Designing a nanobody against a Fusarium GP-PDE domain protein

Target, a GP-PDE domain-containing protein from Fusarium: MNYSEYIADPYRQCAIVAHRGLWKEAPENNLLSIRRAIKAGYNIIEIDVRRTADREFVLLHDITLDRMTGVDRKPEELTLRELISLPLRNRDGGPNNLFTEEKLPSLRGVFELTRNKIYIHLDIKHRHVIPEVLAYAQKMSIEKQVDFWADLKTVDDLAWINANITIHDVPFIARTHLENEDWREQTKLALELKPLICEASFQSISQVNSIKQHFHDARITLWVNTG

Starting nanobody, numbered sequentially rather than by an antibody scheme: QVQLQESGGGLVQAGGSLRLSCAASGRTFSLDPMGWYRQAPGKERELVATIPFFGITVYADSVRGRFTIARDNAKNTVYLQMNSLNPEDTAVYYCNANRPYYYSGESENYWGQGTQVTVSS

A model of the two together, with the target as the first chain:
Amino acid sequence: MNYSEYIADPYRQCAIVAHRGLWKEAPENNLLSIRRAIKAGYNIIEIDVRRTADREFVLLHDITLDRMTGVDRKPEELTLRELISLPLRNRDGGPNNLFTEEKLPSLRGVFELTRNKIYIHLDIKHRHVIPEVLAYAQKMSIEKQVDFWADLKTVDDLAWINANITIHDVPFIARTHLENEDWREQTKLALELKPLICEASFQSISQVNSIKQHFHDARITLWVNTG
Amino acid sequence: QVQLQESGGGLVQAGGSLRLSCAASGRTFSLDPMGWYRQAPGKERELVATIPFFGITVYADSVRGRFTIARDNAKNTVYLQMNSLNPEDTAVYYCNANRPYYYSGESENYWGQGTQVTVSS
Repeated sequence: MNYSEYIADPYRQCAIVAHRGLWKEAPENNLLSIRRAIKAGYNIIEIDVRRTADREFVLLHDITLDRMTGVDRKPEELTLRELISLPLRNRDGGPNNLFTEEKLPSLRGVFELTRNKIYIHLDIKHRHVIPEVLAYAQKMSIEKQVDFWADLKTVDDLAWINANITIHDVPFIARTHLENEDWREQTKLALELKPLICEASFQSISQVNSIKQHFHDARITLWVNTG
Repeated sequence: QVQLQESGGGLVQAGGSLRLSCAASGRTFSLDPMGWYRQAPGKERELVATIPFFGITVYADSVRGRFTIARDNAKNTVYLQMNSLNPEDTAVYYCNANRPYYYSGESENYWGQGTQVTVSS
């Protein structure tokens, strides 16, 4: 069952998401924490992806490597070879967590570990990197098992998403901001696009209530984020 | 046959210095990360320092500013200069060489037999 089929299944049980893997006794965003999430029966892992100086991909949440490795550099400034040699601090990092024997992982290693085992929510920090990661997932034949996300605020966003993401028939999450003045336009664009999932941010539940029937009728799964 | 042989351990008074050496044989590690780990009785093995071929040397927070790692690729050897030693540095120190499989994210680790460092008060 591919990711789109799983989300659309009316009989599926509540999905359990492992944010940056299962890192209670392992580093976040790491092969060990991901392996443990698979073993524990999680349905989806969320991982954070950044591009290296030599156009490879690694897992890292922060702008710099400091919290997880003690190195005050950006991953975009280093090669894959330099990055995967870096030891990781345990759990959520910081100077109070000891270094482990685990290393910063490549996305390739994550795709090999997770193939046919778990769905992946890819948090790609820079939108312009998404086409490169999508091409990489296609080359590795895992593109039906992962999702991609982007903000959908304007007609230009819709055009960009269609040209770079949805043309490839891959799972896609649109993010909308119901708390913004232009929320009606954003909602109209989401209903036109009909993404697999719409992630909505809001300030009050009444904002969600104003749109939820429209999304239900369009068969768009609504994920809500209280901001 | 890959072998990592540590030397330079021993007994030293607090505030003193030691220099550990690790000679690798059976394979050249000049392009691979090398490093030092330590294990005190009843504790898990912990990182002390790593030094890659290119890029960034990493130190454990507990030794930063006191310990210096260096490598001599012509001799296939890694060193650990330990200054301002205190009793909490007492442990078996292990040399490590790590050969990553860059595209899978897995790696192959090689360990020495360890050398005892004892810091008396």

Every structure here is computed, and every statement about binding comes from a prediction of the interface, not from a measurement.

Step 1. What do P100->L, Y103->R and G105->E do together in the binder's CDR3? Result: predicted affinity stays about the same, and the starting sequence remains the working design. L100 packs on target I84, and E105 hydrogen-bonds to target S106 and G109. R103 gives up the tyrosine's packing on target L80 and R108, bonding to R108 through its backbone but bringing like charges together. Binder Y37 also loses its hydrogen bond to target K103. Gains and losses may cancel.

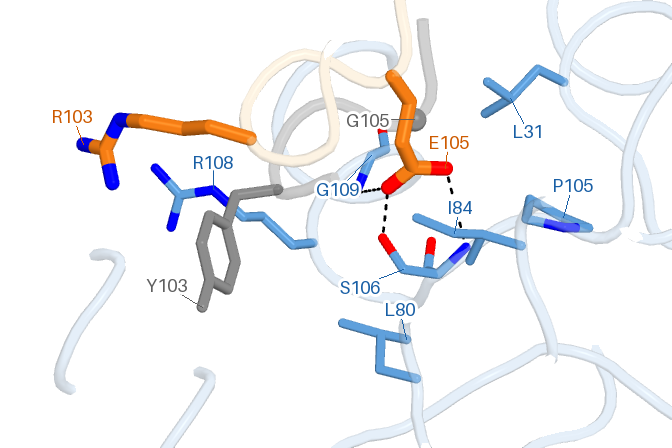
G105->E and Y103->R near target L80, S106, R108 and G109, with old side chains gray, new ones orange and target residues blue. These views use one predicted model apiece and draw its polar contacts as dashes; some don't hold up in repeat predictions, and the text doesn't count them.

Step 2. How does the binder respond to P52->Q and I56->L in CDR2, with S104->T in CDR3? Result: there is no clear change in predicted affinity, so none is kept. Q52 hydrogen-bonds to target S85 and packs on S85 and L86, where proline made little contact. L56 holds target V71 but lets go of L78, and T104, like the serine, only grazes the target.

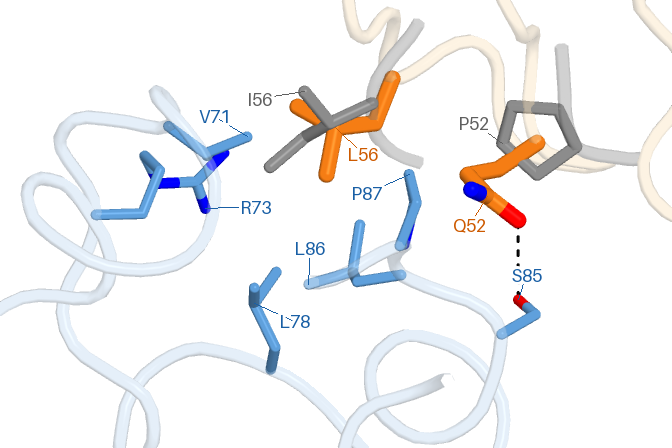
I56->L and P52->Q beside target V71, L78, S85 and L86.

Step 3. What follows from G55->S in CDR2? Result: the complex is predicted to be about as stable as before, and the glycine stays. G55 only brushes target E82, and serine finds no lasting partner. Elsewhere, binder D32 gains a salt bridge to target R81, while binder Y37 loses its bond to target K103.

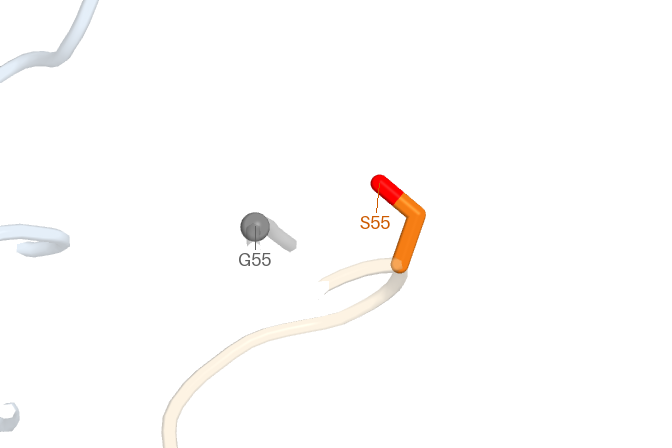
G55->S, with the old binder laid onto the new pose and no target residue close enough to draw.

Step 4. What does Y103->S do in CDR3? Result: predicted affinity holds level, and the working design is unchanged. Serine trades the ring's packing on target L80 and R108 for a hydrogen bond to target E112, and binder D61 slips off target P95. The aromatic ring appears dispensable.

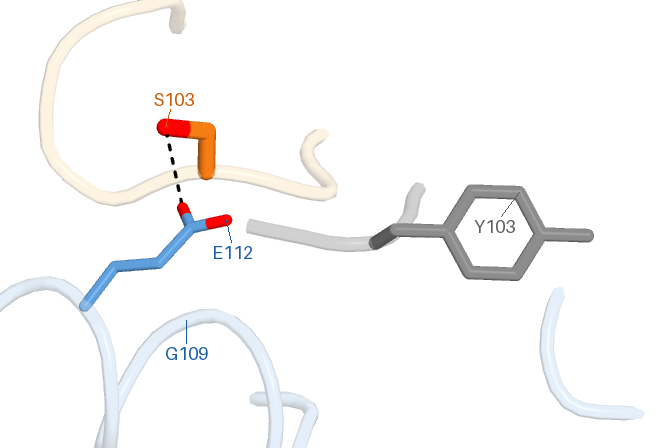
Y103->S near target G109 and E112, with the old binder laid onto the new pose.

Step 5. What comes of pairing P52->A in CDR2 with Y103->G in CDR3? Result: predicted affinity rises, and both mutations enter the working design. Neither new residue makes much contact: A52 skims target S85, and G103 lies lightly against the surface around target R108. The gains appear nearby, where binder D32 forms a salt bridge with target R81, F54 packs on target E82, and the Y102 backbone bonds to target S106, although Y37 loses target K103. Smaller residues may let the loops settle, but neither mutation can be credited alone.

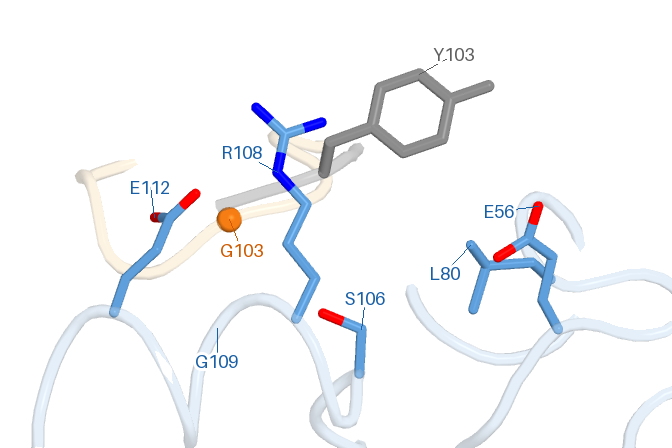
Y103->G among target L80, S106, R108, G109 and E112.

Step 6. What is the effect of S30->G in CDR1? Result: this mutation is predicted to stabilize the complex and is carried forward. Neither serine nor glycine has a steady contact with the target. Binder F54 gains packing on target R81 and binder S104 on target E112, while binder L31 loses its backbone bond to R81. The effect is presumably indirect, perhaps through the backbone shapes that glycine allows.

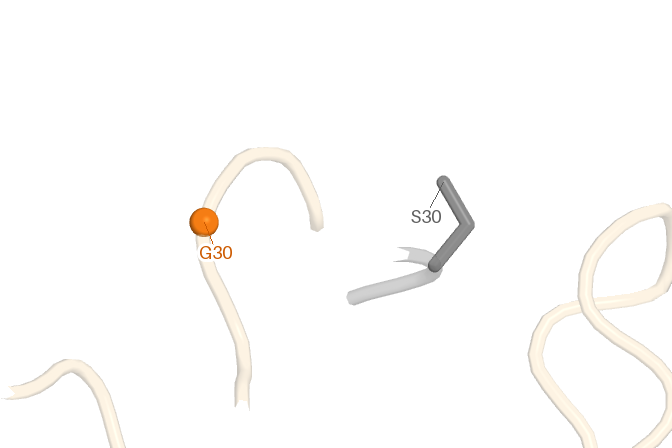
S30->G, with the old binder laid onto the new pose and no target residue near enough to show.

Step 7. How does the design fare with D32->Y in CDR1, plus N98->Q and Y102->K in CDR3? Result: predicted affinity falls sharply, and the set is dropped. Y32 cannot replace the aspartate's salt bridge to target R81. K102 loses the tyrosine's packing on target L80 and I84 and its backbone bond to S106, and merely grazes the positively charged R108. Q98 gains a hydrogen bond to target K103, which apparently cannot offset these losses.

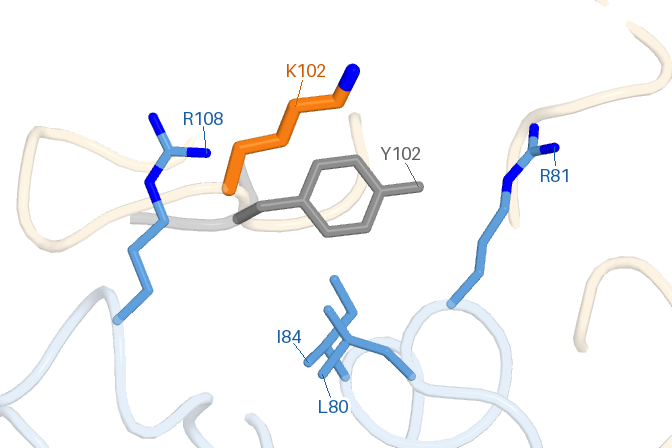
Y102->K beside target L80, R81, I84 and R108.

Step 8. What happens with V58->I in CDR2? Result: the mutation is predicted to destabilize the complex, so valine stays. Isoleucine keeps the packing on target P87 and F99 and also reaches V71 and L86. Binder F53 gains contact with target R81, while binder I56 loses target E82. The contacts do not readily explain the decline, though the extra methyl group may nudge CDR2 out of place.

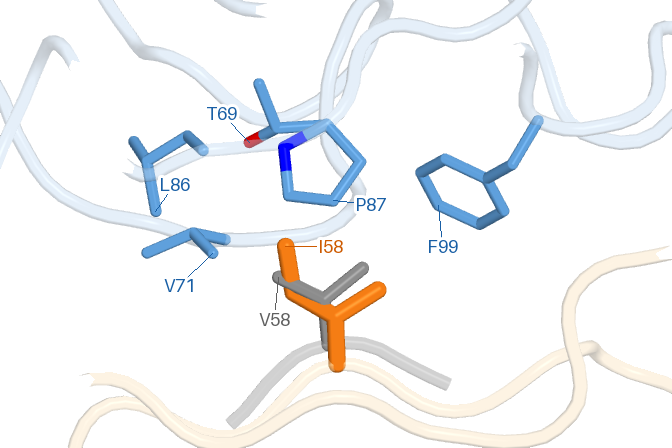
V58->I against target V71, L86, P87 and F99.

Step 9. What do D32->N, A52->N and Y102->F do across the binder's CDRs? Result: a large drop in predicted affinity leaves the working design as it is. N52 hydrogen-bonds to target E82 and S85, and F102 preserves the tyrosine's contacts while adding target R81. Neutral N32, however, loses the salt bridge to R81, and binder S104 loses its backbone bond to target R35. The missing charge is a plausible cause, though it is not tested alone.

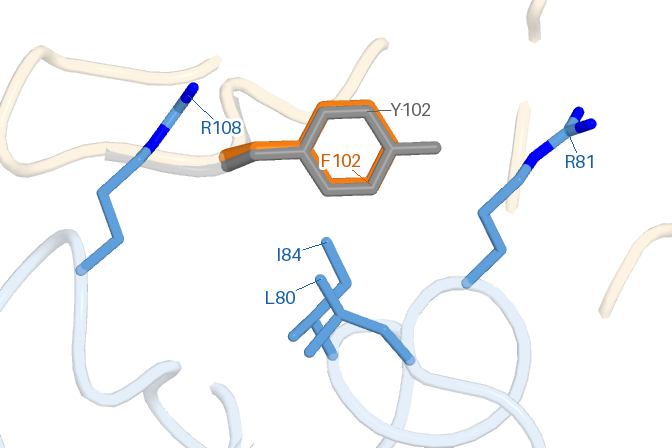
Y102->F beside target L80, R81, I84 and R108.

Step 10. What if V58->I in CDR2 is combined with G103->R in CDR3? Result: the pair is predicted to destabilize the complex strongly and is discarded. I58 packs as in step 8, so the steeper fall points to R103, which sits near the like charge of target R108. Binder S104 loses contact with target R35 and G109, although binder E106 gains a salt bridge to R35. Arginine is tolerated here in step 1, so its cost probably depends on the surrounding residues and on what it replaces.

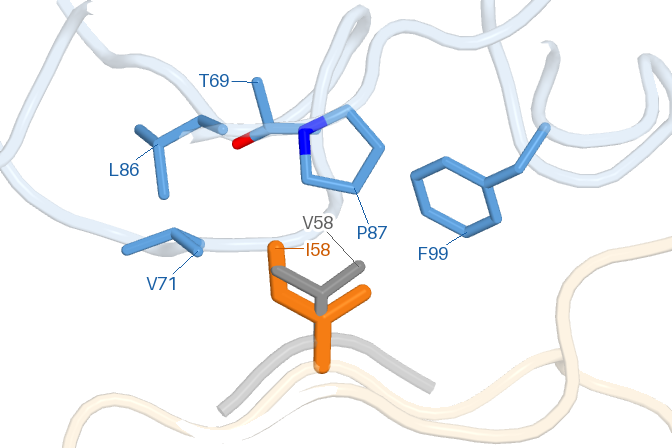
V58->I with target T69, V71, L86, P87 and F99.

Step 11. What do A52->H in CDR2 and P100->H in CDR3 bring? Result: predicted affinity falls steeply, and neither is kept. Beforehand, A52 lies lightly on target S85 and P100 packs on target I84. With the histidines, the prediction cannot place the binder reliably, so there are no new contacts to interpret. Crowding against this target helix is only a guess.

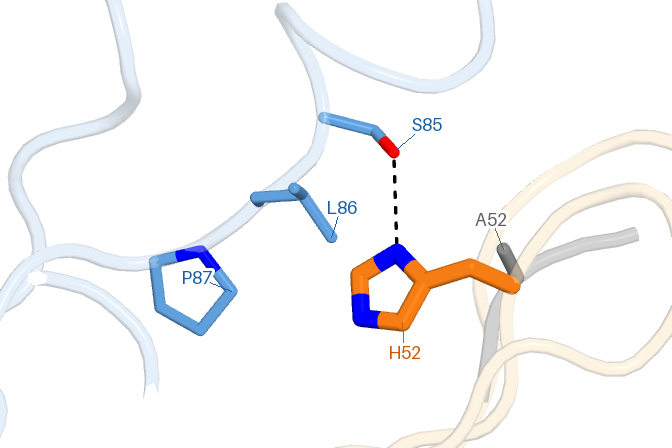
A52->H near target S85, L86 and P87.

Step 12. How do D32->Y in CDR1 and G103->F with S104->T in CDR3 play out? Result: the complex is predicted to be far less stable, and the mutations are set aside. Y32 again forfeits the salt bridge to target R81. F103 packs on target L80, but T104 has none of the serine's hydrogen bonds to target R35 and E112 or its packing on G109, E112 and L113. Either new residue could have displaced this part of CDR3.

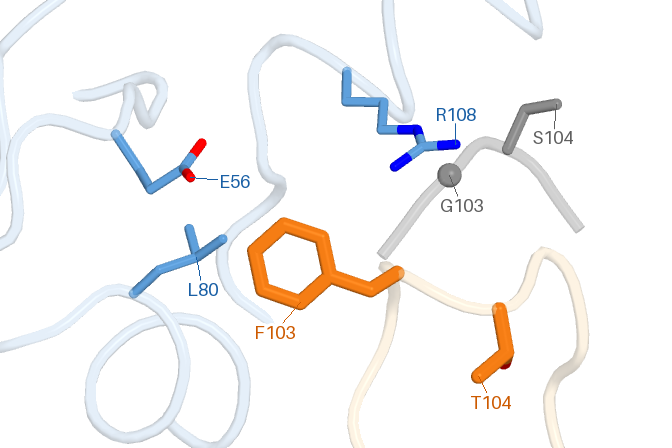
S104->T and G103->F with target E56, L80 and R108, the old binder laid onto the new pose.

Step 13. What is the outcome of P33->D in CDR1, with I56->L and Y59->A in CDR2? Result: predicted affinity rises, and this becomes the working design. D33 takes over the salt bridge to target R81 from binder D32 and also hydrogen-bonds to target S85, on which proline could only pack. Binder L31 regains its backbone bond to R81, and F53 packs on target R81 and E82, while F54 loses R81 and S104 loses target R35. L56 retains only target V71, and A59, like the tyrosine, hardly meets target F99. D33 is the likeliest contributor, but it is not isolated.

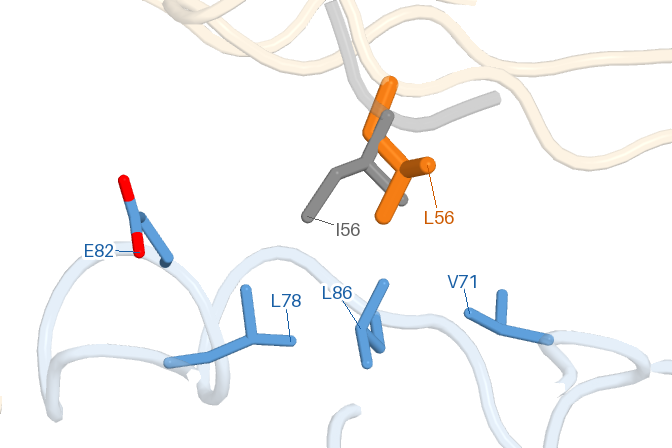
I56->L near target V71, L78, E82 and L86.

Step 14. What do D33->N in CDR1 and Y102->R in CDR3 change? Result: predicted affinity falls, so the working design stands. N33 keeps the hydrogen bond to target S85 but lacks the charge to pair with R81. R102 gains a salt bridge to target E56 and a backbone bond to G109, yet trades packing on R81 and I84 for L80 and approaches the like charge of R108. Either mutation could be responsible.

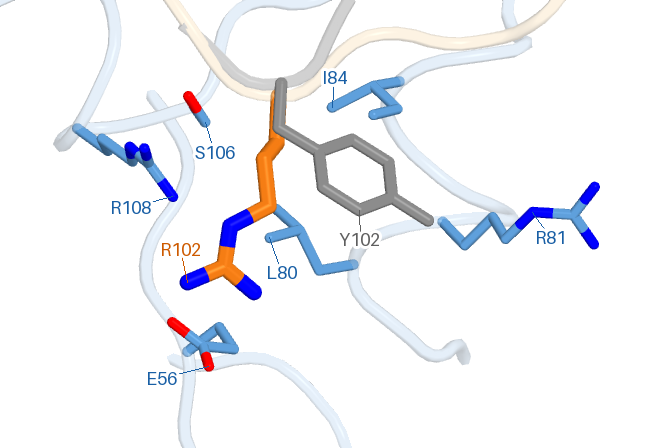
Y102->R among target E56, L80, R81, I84 and R108.

Step 15. Where do V58->Y in CDR2 and N98->Q with G103->N in CDR3 lead? Result: they are predicted to destabilize the complex greatly and are not kept. Y58 touches target F99 but loses P87, and nearby binder D61 loses target R89 and P95, suggesting that the ring displaces this edge of the interface. N103 packs on target R108, while binder Y102 loses its backbone bond to target S106. Q98 makes only faint contact.

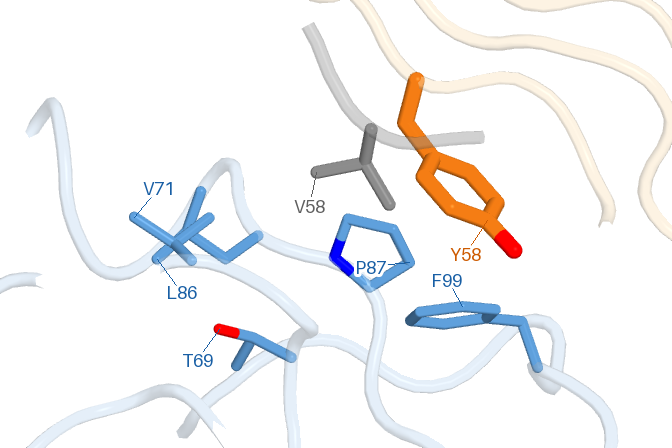
V58->Y against target V71, L86, P87 and F99.

The best design comes from step 13 and carries S30->G, P33->D, P52->A, I56->L, Y59->A and Y103->G. Its predicted affinity is far above that of the start, and its interface is modelled with confidence.

Final nanobody: QVQLQESGGGLVQAGGSLRLSCAASGRTFGLDDMGWYRQAPGKERELVATIAFFGLTVAADSVRGRFTIARDNAKNTVYLQMNSLNPEDTAVYYCNANRPYYGSGESENYWGQGTQVTVSS

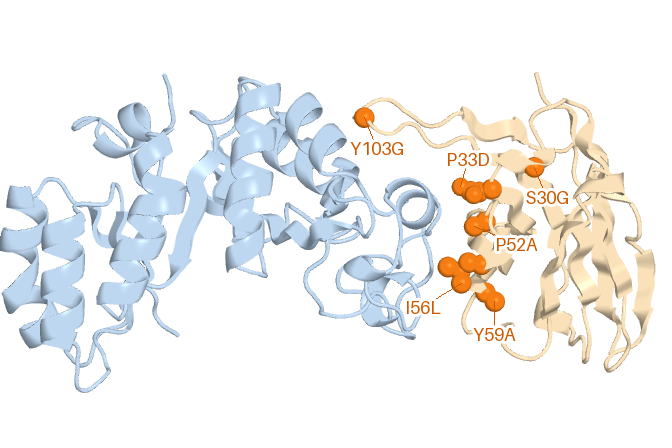
The whole final complex, with the target pale blue, the binder pale orange and side chains that differ from the start as orange spheres.

What does this target want from a binder? The predictions favor an acidic CDR1 residue paired with target R81, in the best design D33, which also bonds to S85. Around the same target helix, binder F53 and F54 pack on E82, and P100 and Y102 on R81 and I84. A small, polar S104 suits target G109, E112 and L113. The target's hydrophobic loop residues take aliphatic side chains, with binder L56 on V71, and L47 and V58 on P87 and F99. Framework R45 and D61 supply salt bridges to target E101 and R89, and W111 packs on E101.

The predictions also favor glycine at binder position 30 and, as a pair, small residues at 52 and 103. They weigh against enlarging V58, removing the acid that meets target R81, and placing positive charge at 102 or 103 near target R108, although the evidence on charge comes mostly from combined mutations. Extra contacts alone are no assurance of higher predicted affinity.